# Nanobody substitutions against a Planctomycetia universal stress protein

Target, a universal stress protein from Planctomycetia: MSLFTGKALVVPWDFSEMSQASLQKAIDCVDDPSLIRVVHVATLPPAGEPGVLWGTVTEDSIAEHCQESFAKYCQGKPGYDRVTFTTLFGDPGSQITEYAENENAELIIISSHGHTGLAHLFIGSVAERVVRLAHCPVLVLRS

Starting nanobody, numbered sequentially along the chain: EVQLVESGGGLVQAGGSLRLSCVASGIPFDPFFMAWYRQPPGNERDWVATIVDDHTKYADSVKGRFTVSRDNAKNTLYLQMNSLEPEDTATYYCWDYIFDIWGQGTLVTVSS

A model of the two together, with the target as the first chain:
Amino acid sequence: MSLFTGKALVVPWDFSEMSQASLQKAIDCVDDPSLIRVVHVATLPPAGEPGVLWGTVTEDSIAEHCQESFAKYCQGKPGYDRVTFTTLFGDPGSQITEYAENENAELIIISSHGHTGLAHLFIGSVAERVVRLAHCPVLVLRS
Amino acid sequence: EVQLVESGGGLVQAGGSLRLSCVASGIPFDPFFMAWYRQPPGNERDWVATIVDDHTKYADSVKGRFTVSRDNAKNTLYLQMNSLEPEDTATYYCWDYIFDIWGQGTLVTVSS
């Protein structure tokens, strides 16, 4: 029996092993993977970076490549073909929590650390901000 | 964990060549926007070359001598460095935009 009411579950994604574990946990927790909203928050390259200066790097091109990378990860994994993937831009904490609110999510499932997590910290800065800012329950997975 | 590991550095005579590799490991990697930077001893990190999809661009100081390429099947970015000069002495780093990560660097020393 699912613990969830059929509303969206938001899974922040940064391509790390910990975010992979968060997605697998979400898959394990629901009957219908189409409820799962995987969200990645990207940043634009710094001003002055050569790619930005010649206009080949746009939000659309970044989102397309993130989607392609996520799709490759999902190949051959049961249920993964039914999750949705969205790329957002800006501050990860605020973007994740705003997205969850807009999707009327009942839960955010996030790892305690991402690809830049510091091992000596109890909780990473993105997860800490999400816990503080979210208007829905947050499940923090620890390694 | 996504990691970038550079290799191929070493000591080489002026006029020589080296090929650097940057191997990405971790989750499936779709190279999109990657770059090579270098940090000469006692100086800040300088941009060397960028690859975005199939487009490449080079700093003026290396244009014509350095070539960036990649092998997606091996998740590897390469920097072919020809006609090396002592001014090319530096620790060379690869950088990936999607993950916003750097490798640990590989030292290239060009002796005169």

All structures, and all verdicts on whether binding rose, fell or held, came from computation rather than measurement.

## 1. F33S and H55D

In the binder's CDR1, Phe33 lay against target Pro45 and Val57, while His55 in CDR2 had no consistent partner. Replacing both was computed to be unfavorable, and no reliable complex emerged. Serine probably left a hydrophobic patch uncovered, although the aspartate may have contributed.

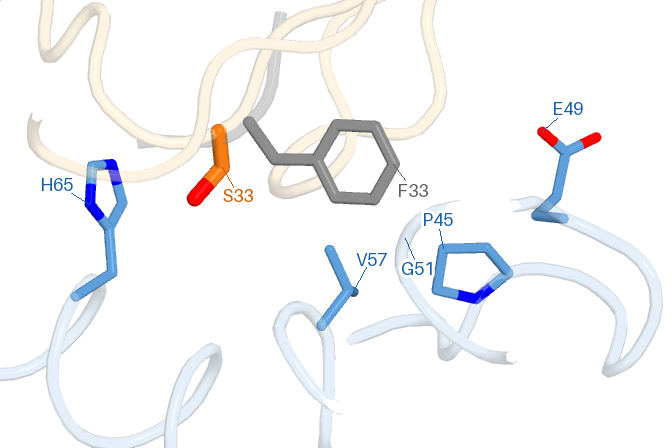
F33S near target Pro45, Glu49 and Val57, with the old side chain in gray, the new one in orange and target residues in blue. The close-ups each come from a single predicted structure, whose polar contacts are dashed; the text goes by what most predictions agree on, which may be fewer bonds.

## 2. T50M and D53L

Both substitutions fell in CDR2, where Thr50 made no stable contact and Asp53 hydrogen-bonded to target His65. Predicted affinity decreased, and the binder could not be placed with confidence. Leucine's side chain cannot form that bond, but methionine's bulk could also have been responsible.

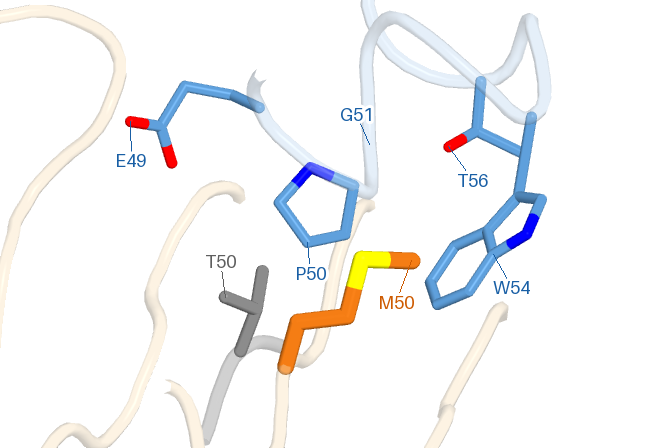
T50M beside target Glu49, Pro50, Gly51 and Trp54.

## 3. D30Y

Asp30 in CDR1 formed a salt bridge with target Lys72 but sat near the like-charged target Glu68. With tyrosine there, the modelled interaction stayed about as strong, and the baseline was retained. The ring rested on target His65, while binder Tyr97 lost contact with target Thr43 and Ile62. Added packing and relief from repulsion may have offset the losses.

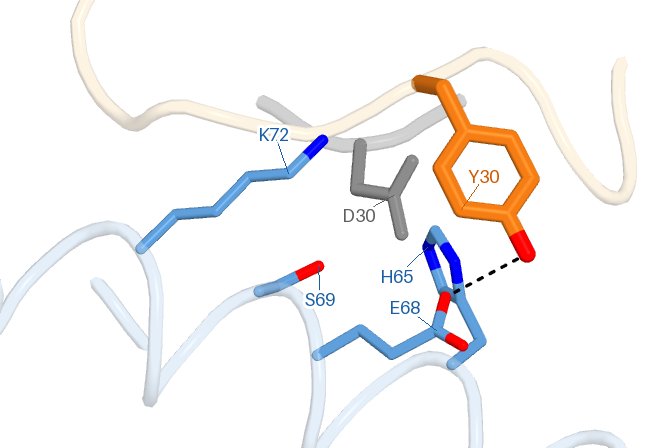
D30Y with target His65, Glu68, Ser69 and Lys72.

## 4. Y97R and F99L

In CDR3, Tyr97 hydrogen-bonded to the backbone of target Thr43 and touched that residue, Leu44, Pro45 and Ile62. Binder Phe99 leaned on target Phe15. The pair of substitutions was expected to enhance affinity and became the baseline.

Arg97 bonded to target Thr43, lay along Pro45 and formed a salt bridge with Glu49, while binder Leu99 still met target Phe15. A long, positive side chain plausibly suited this acidic loop, though neither substitution was tested alone.

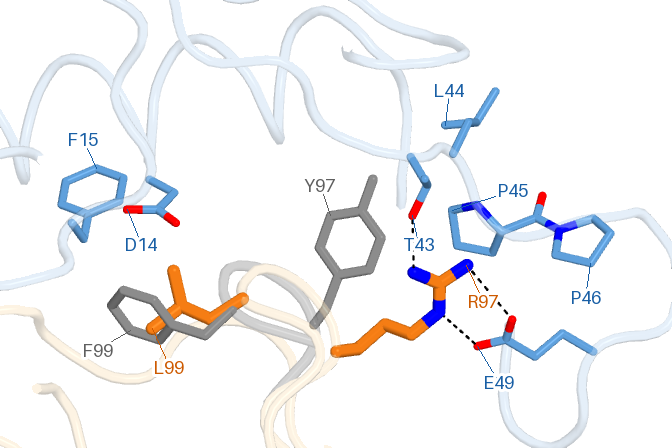
Y97R and F99L with target Phe15, Thr43, Pro45 and Glu49.

## 5. F32K and R97H

Phe32 in CDR1 contacted target His65, and Arg97 in CDR3 engaged target Thr43, Pro45 and Glu49. The modelled interaction became much weaker, with no dependable binding arrangement. Lysine removed an aromatic face, and the shorter, mostly neutral histidine was unlikely to sustain the salt bridge. Either could have mattered.

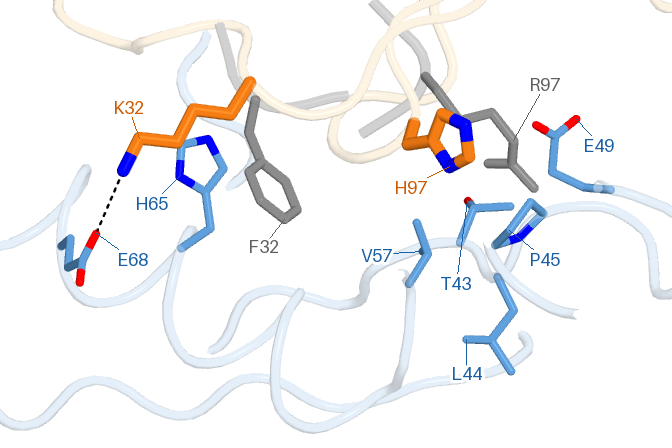
R97H and F32K with target Thr43, Pro45, Glu49 and His65.

## 6. K57Y

Lys57 in CDR2 touched target Gly51 and Leu53. Tyrosine here was expected to reduce affinity. It kept the contact with target Leu53 and hydrogen-bonded to Thr56, but both it and binder Thr50 lost target Gly51. In this binding geometry, the new bond apparently did not compensate.

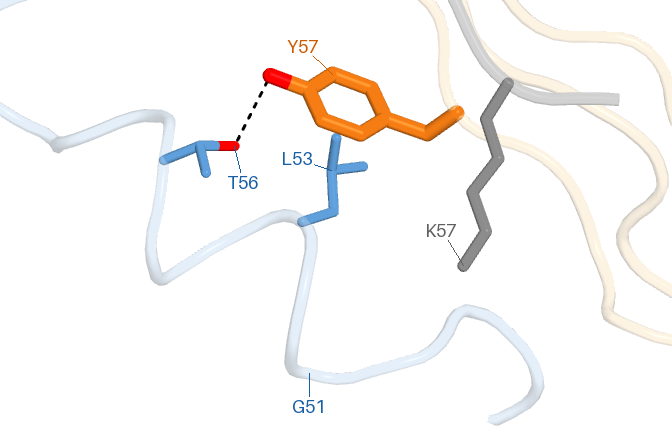
K57Y beside target Gly51, Leu53 and Thr56.

## 7. F29Y and T50I

Phe29 in CDR1 nestled against target Phe15, His65 and Ser69, and Thr50 in CDR2 met target Gly51. The combination was computed to be unfavorable. The binder shifted, leaving Tyr29 only grazing target Ser69 and Ile50 grazing target Pro50. Binder Asp30 also lost its bonds to target His65 and Lys72. Either enlarged side chain may have crowded its site.

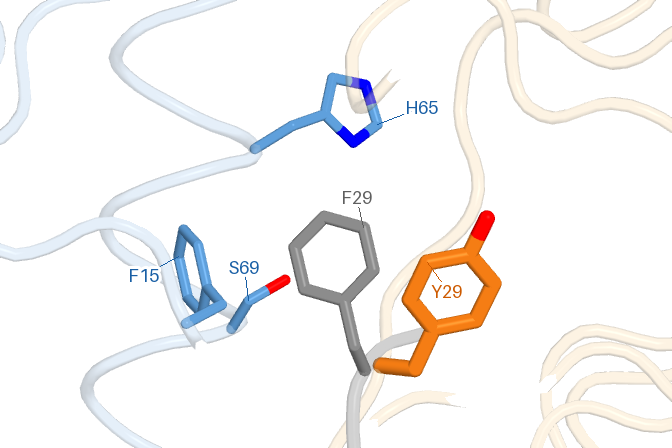
F29Y with target Phe15, His65 and Ser69.

## 8. I27F, F29M and D30S

Within CDR1, Ile27 and Phe29 both touched target Phe15, and Phe29 also reached His65 and Ser69. Binder Asp30 bonded to target His65 and Lys72. Predicted affinity fell. In the repositioned complex, Phe27 and Ser30 had no lasting partners, and Met29 retained only target His65 and Ser69. CDR1's weaker hold on target Phe15 was one possible cause.

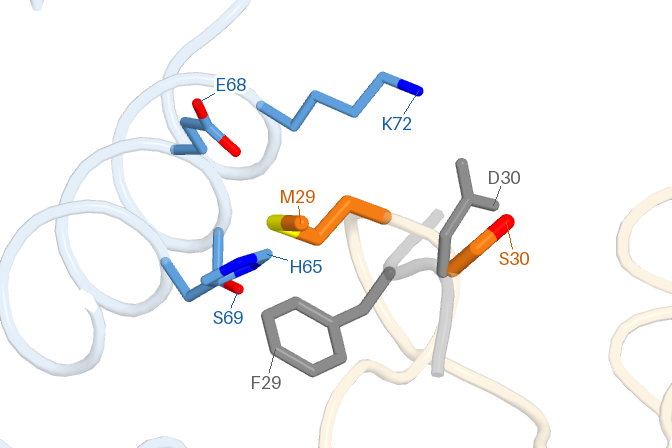
F29M and D30S near target His65, Ser69 and Lys72, with the old binder superimposed on the new pose.

## 9. F33Y

Phe33 in CDR1 still covered target Pro45 and Val57. Adding a hydroxyl increased predicted affinity, and this design became the baseline.

Tyr33 hydrogen-bonded to target Glu49 and the Gly51 backbone, and packed against Glu49 and Ile62. The binder settled differently, bringing framework Tyr37 onto target Pro46 and framework Trp47 onto target Gly48 and Glu49, while giving up the salt bridge to target Lys72. The hydroxyl likely anchored the target loop while the ring continued to provide packing.

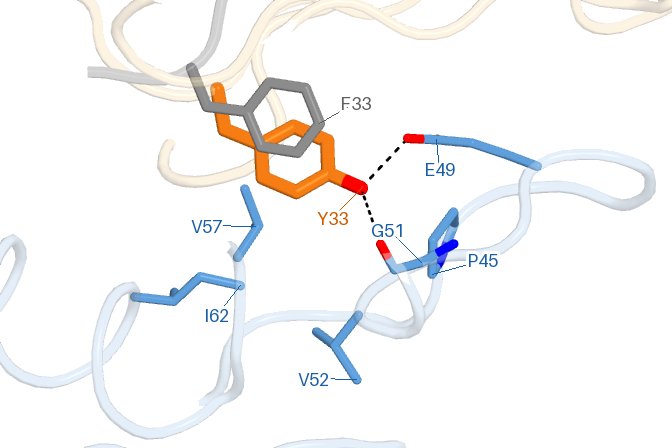
F33Y with target Glu49, Gly51 and Ile62.

## 10. F32W and Y33F

In CDR1, Phe32 rested on target Ile62 and His65, and Tyr33 bonded to target Glu49 and Gly51. Predicted affinity was essentially unchanged, so the baseline stood. Trp32 extended to target Ser61, while Phe33 returned to target Pro45 and Val57 as the binder shifted. The larger ring at position 32 may have made up for the missing hydroxyl.

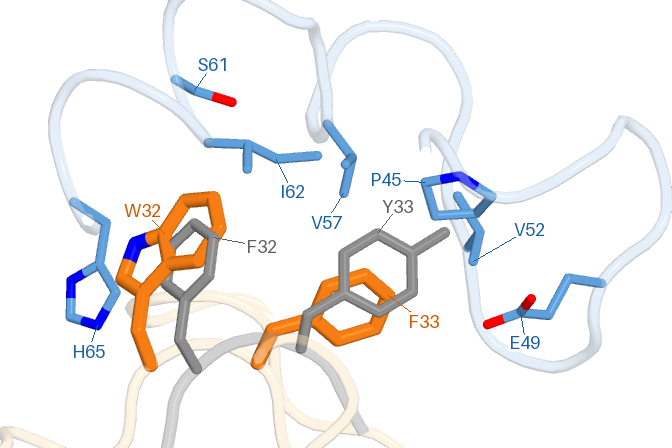
Y33F and F32W with target Pro45, Val57, Ser61, Ile62 and His65.

## 11. T50V, H55V and K57L

All three CDR2 residues touched target Trp54. Thr50 also hydrogen-bonded to target Glu49, and His55 reached target Thr56 and Val57. Making them hydrophobic was computed to be strongly unfavorable. Val50 met only target Pro50, Val55 disengaged, and Leu57 lay on target Pro50 and Trp54. Nonpolar packing seemingly could not replace the bond to target Glu49 and the other lost contacts.

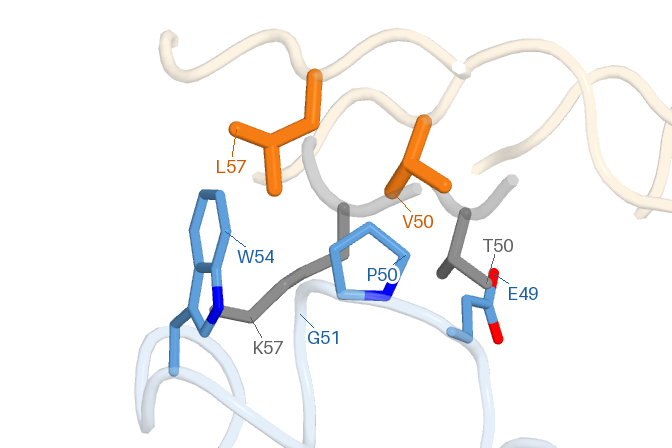
T50V and K57L with target Glu49, Pro50 and Trp54.

## 12. F29Y, Y33V and L99E

Phe29 in CDR1 touched target Phe15 and Ser69, Tyr33 held the target's Glu49 loop, and Leu99 in CDR3 contacted target Phe15 and His115. Predicted affinity dropped sharply, and no credible complex was obtained. Valine lacked both ring and hydroxyl, and glutamate introduced charge at a hydrophobic contact, but the individual effects were not separable.

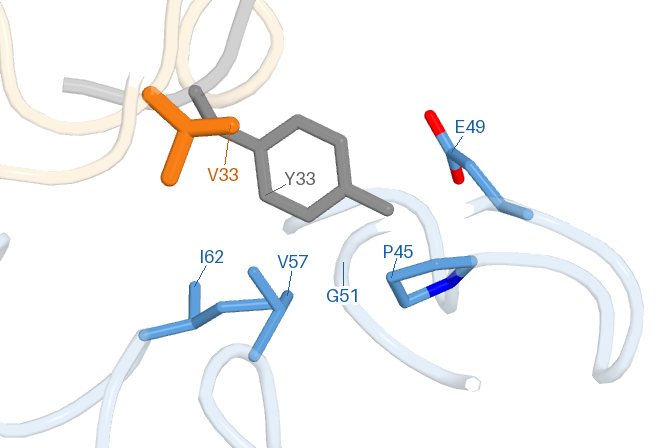
Y33V near target Glu49, Gly51 and Ile62.

## 13. P28M, Y33F and I98M

In CDR1, Pro28 only brushed target Phe15, while Tyr33 bonded to target Glu49 and Gly51. Ile98 in CDR3 lay against target Phe15 and Cys66. The modelled interaction weakened. Met28 spread over target Trp13, Phe15, Gln20 and Tyr73, and Met98 moved to target Ile62. As in step 10, Phe33 came with a shifted binder and lost framework contacts, which the extra CDR1 packing apparently did not offset.

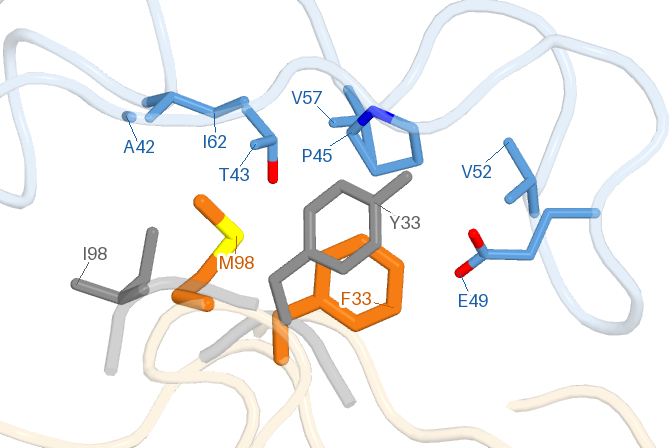
Y33F and I98M with target Pro45, Val57 and Ile62.

## 14. F29R, F32L and D100L

In CDR1, Phe29 contacted target Phe15 and Ser69, and Phe32 contacted target Ile62 and His65. Asp100 in CDR3 scarcely reached target Thr43. These substitutions were expected to reduce affinity greatly, and the binder's position became uncertain. Placing a charge beside target Phe15 and removing the ring at binder position 32 were both plausible causes.

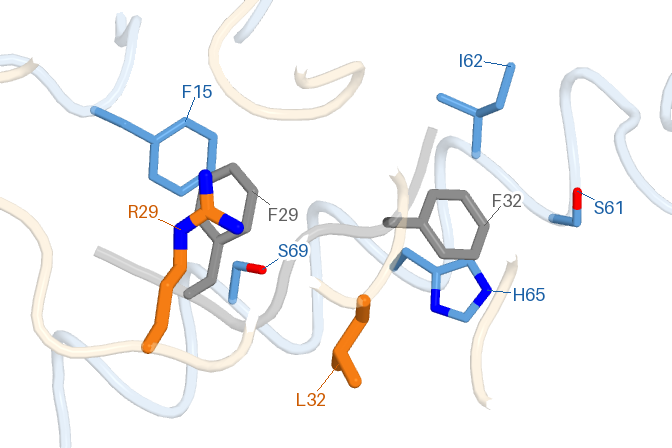
F29R and F32L with target Phe15, Ile62, His65 and Ser69.

## 15. F29I, D54E and K57Y

Phe29 in CDR1 sat on target Phe15 and Ser69. In CDR2, Asp54 had no regular partner and Lys57 touched target Trp54. The set was computed to be favorable and was adopted as the baseline.

Ile29 preserved both contacts, and Glu54 remained free. Tyr57 packed against target Trp54 and Val57 and hydrogen-bonded to Thr56, although binder Tyr33 lost its bond to target Gly51. K57Y alone had been unfavorable in step 6, so either the geometry established in step 9 suited it better or its companions supplied the gain.

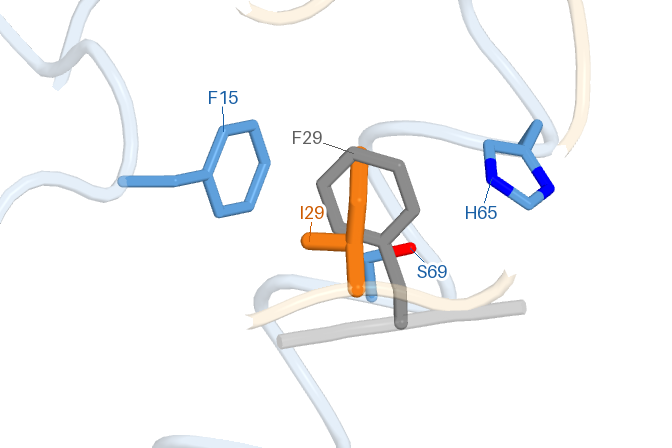
F29I with target Phe15, His65 and Ser69.

## 16. Y57F and R97H

Tyr57 in CDR2 engaged target Trp54, Thr56 and Val57. Arg97 in CDR3 bonded to the target Thr43 backbone and touched Pro45. A large decrease in predicted affinity followed. Phe57 moved to target Leu53 and Thr56 without a hydrogen bond, whereas His97 kept arginine's contacts. This suggested that the lost hydroxyl mattered, but R97H had also accompanied the steep decline in step 5.

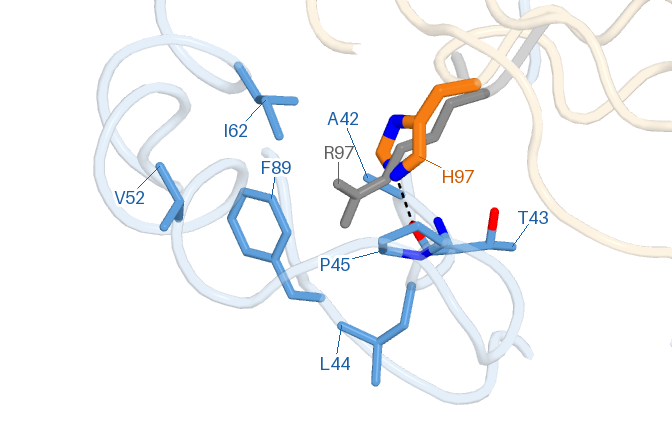
R97H near target Thr43, Leu44 and Pro45.

## 17. P28L and V52S

Pro28 in CDR1 now rested on target Phe15, and Val52 in CDR2 on target Val57. The modelled interaction grew far weaker. Leu28 turned toward target Gln20 and Tyr73, Ser52 hardly reached target Val57, and binder Tyr33 lost target Ile62. Both substitutions gave up hydrophobic contacts, and removing proline may also have loosened CDR1.

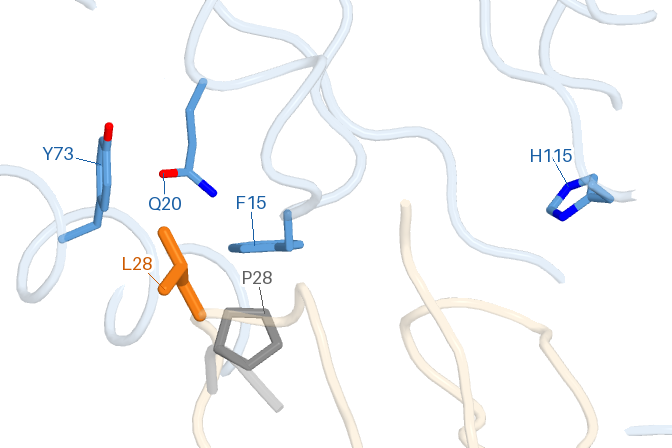
P28L with target Phe15, Gln20 and Tyr73.

## 18. D53G

Asp53 in CDR2 no longer made a persistent target contact. Glycine here was expected to reduce affinity substantially. It too had no partner, but the binder shifted, with Pro28 losing target Phe15 and both Phe32 and Tyr33 losing target Ile62. Direct contacts at position 53 did not explain the result; glycine may have made the loop too flexible.

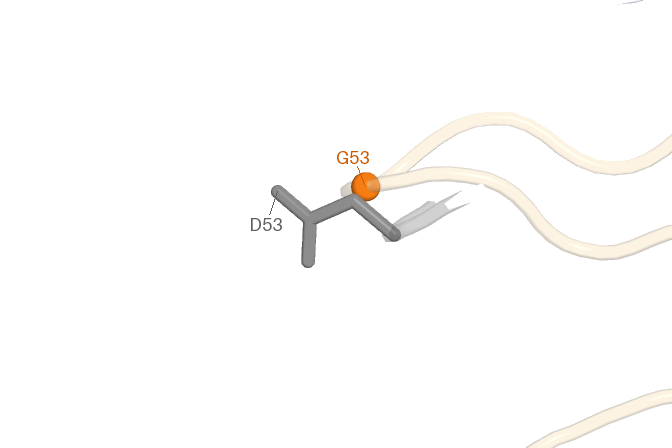
D53G, with no target residue close enough to be drawn.

## Final design and target preferences

The best design came from step 15 and carried F29I, F33Y, D54E, K57Y, Y97R and F99L. Its predicted affinity was far higher than that of the starting nanobody, and its interface was modelled with confidence.

Final sequence: EVQLVESGGGLVQAGGSLRLSCVASGIPIDPFYMAWYRQPPGNERDWVATIVDEHTYYADSVKGRFTVSRDNAKNTLYLQMNSLEPEDTATYYCWDRILDIWGQGTLVTVSS

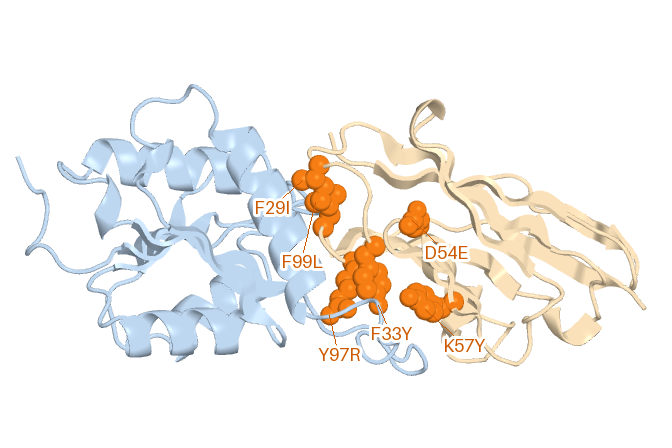
The whole final complex, with the target in pale blue, the binder in pale orange and side chains that differ from the start as orange spheres.

The predictions favored hydrogen-bond donors around target Glu49, supplied by binder Tyr33, Tyr37 and Thr50. Tyrosine at position 33 was the only gain isolated to one substitution. Binder Arg97 held the target Thr43 backbone, though its salt bridge did not persist, and binder Trp47, Trp95 and Trp102 lined the same target loop from Pro45 to Pro50.

Elsewhere, the predictions favored nonpolar side chains around target Phe15 (binder Pro28, Ile29, Ile98 and Leu99) and an aromatic at binder position 32 against target Ile62 and His65. Binder Val52 covered target Val57, and binder Tyr57 suited target Trp54 and Thr56, at least in the final context.

The computed results argued against glycine at binder position 53, even without a direct contact there. Less conclusively, because the substitutions came in groups, they disfavored small residues at 33, nonaromatic residues at 32, hydrophobic replacements for Thr50, histidine at 97, and charges beside target Phe15.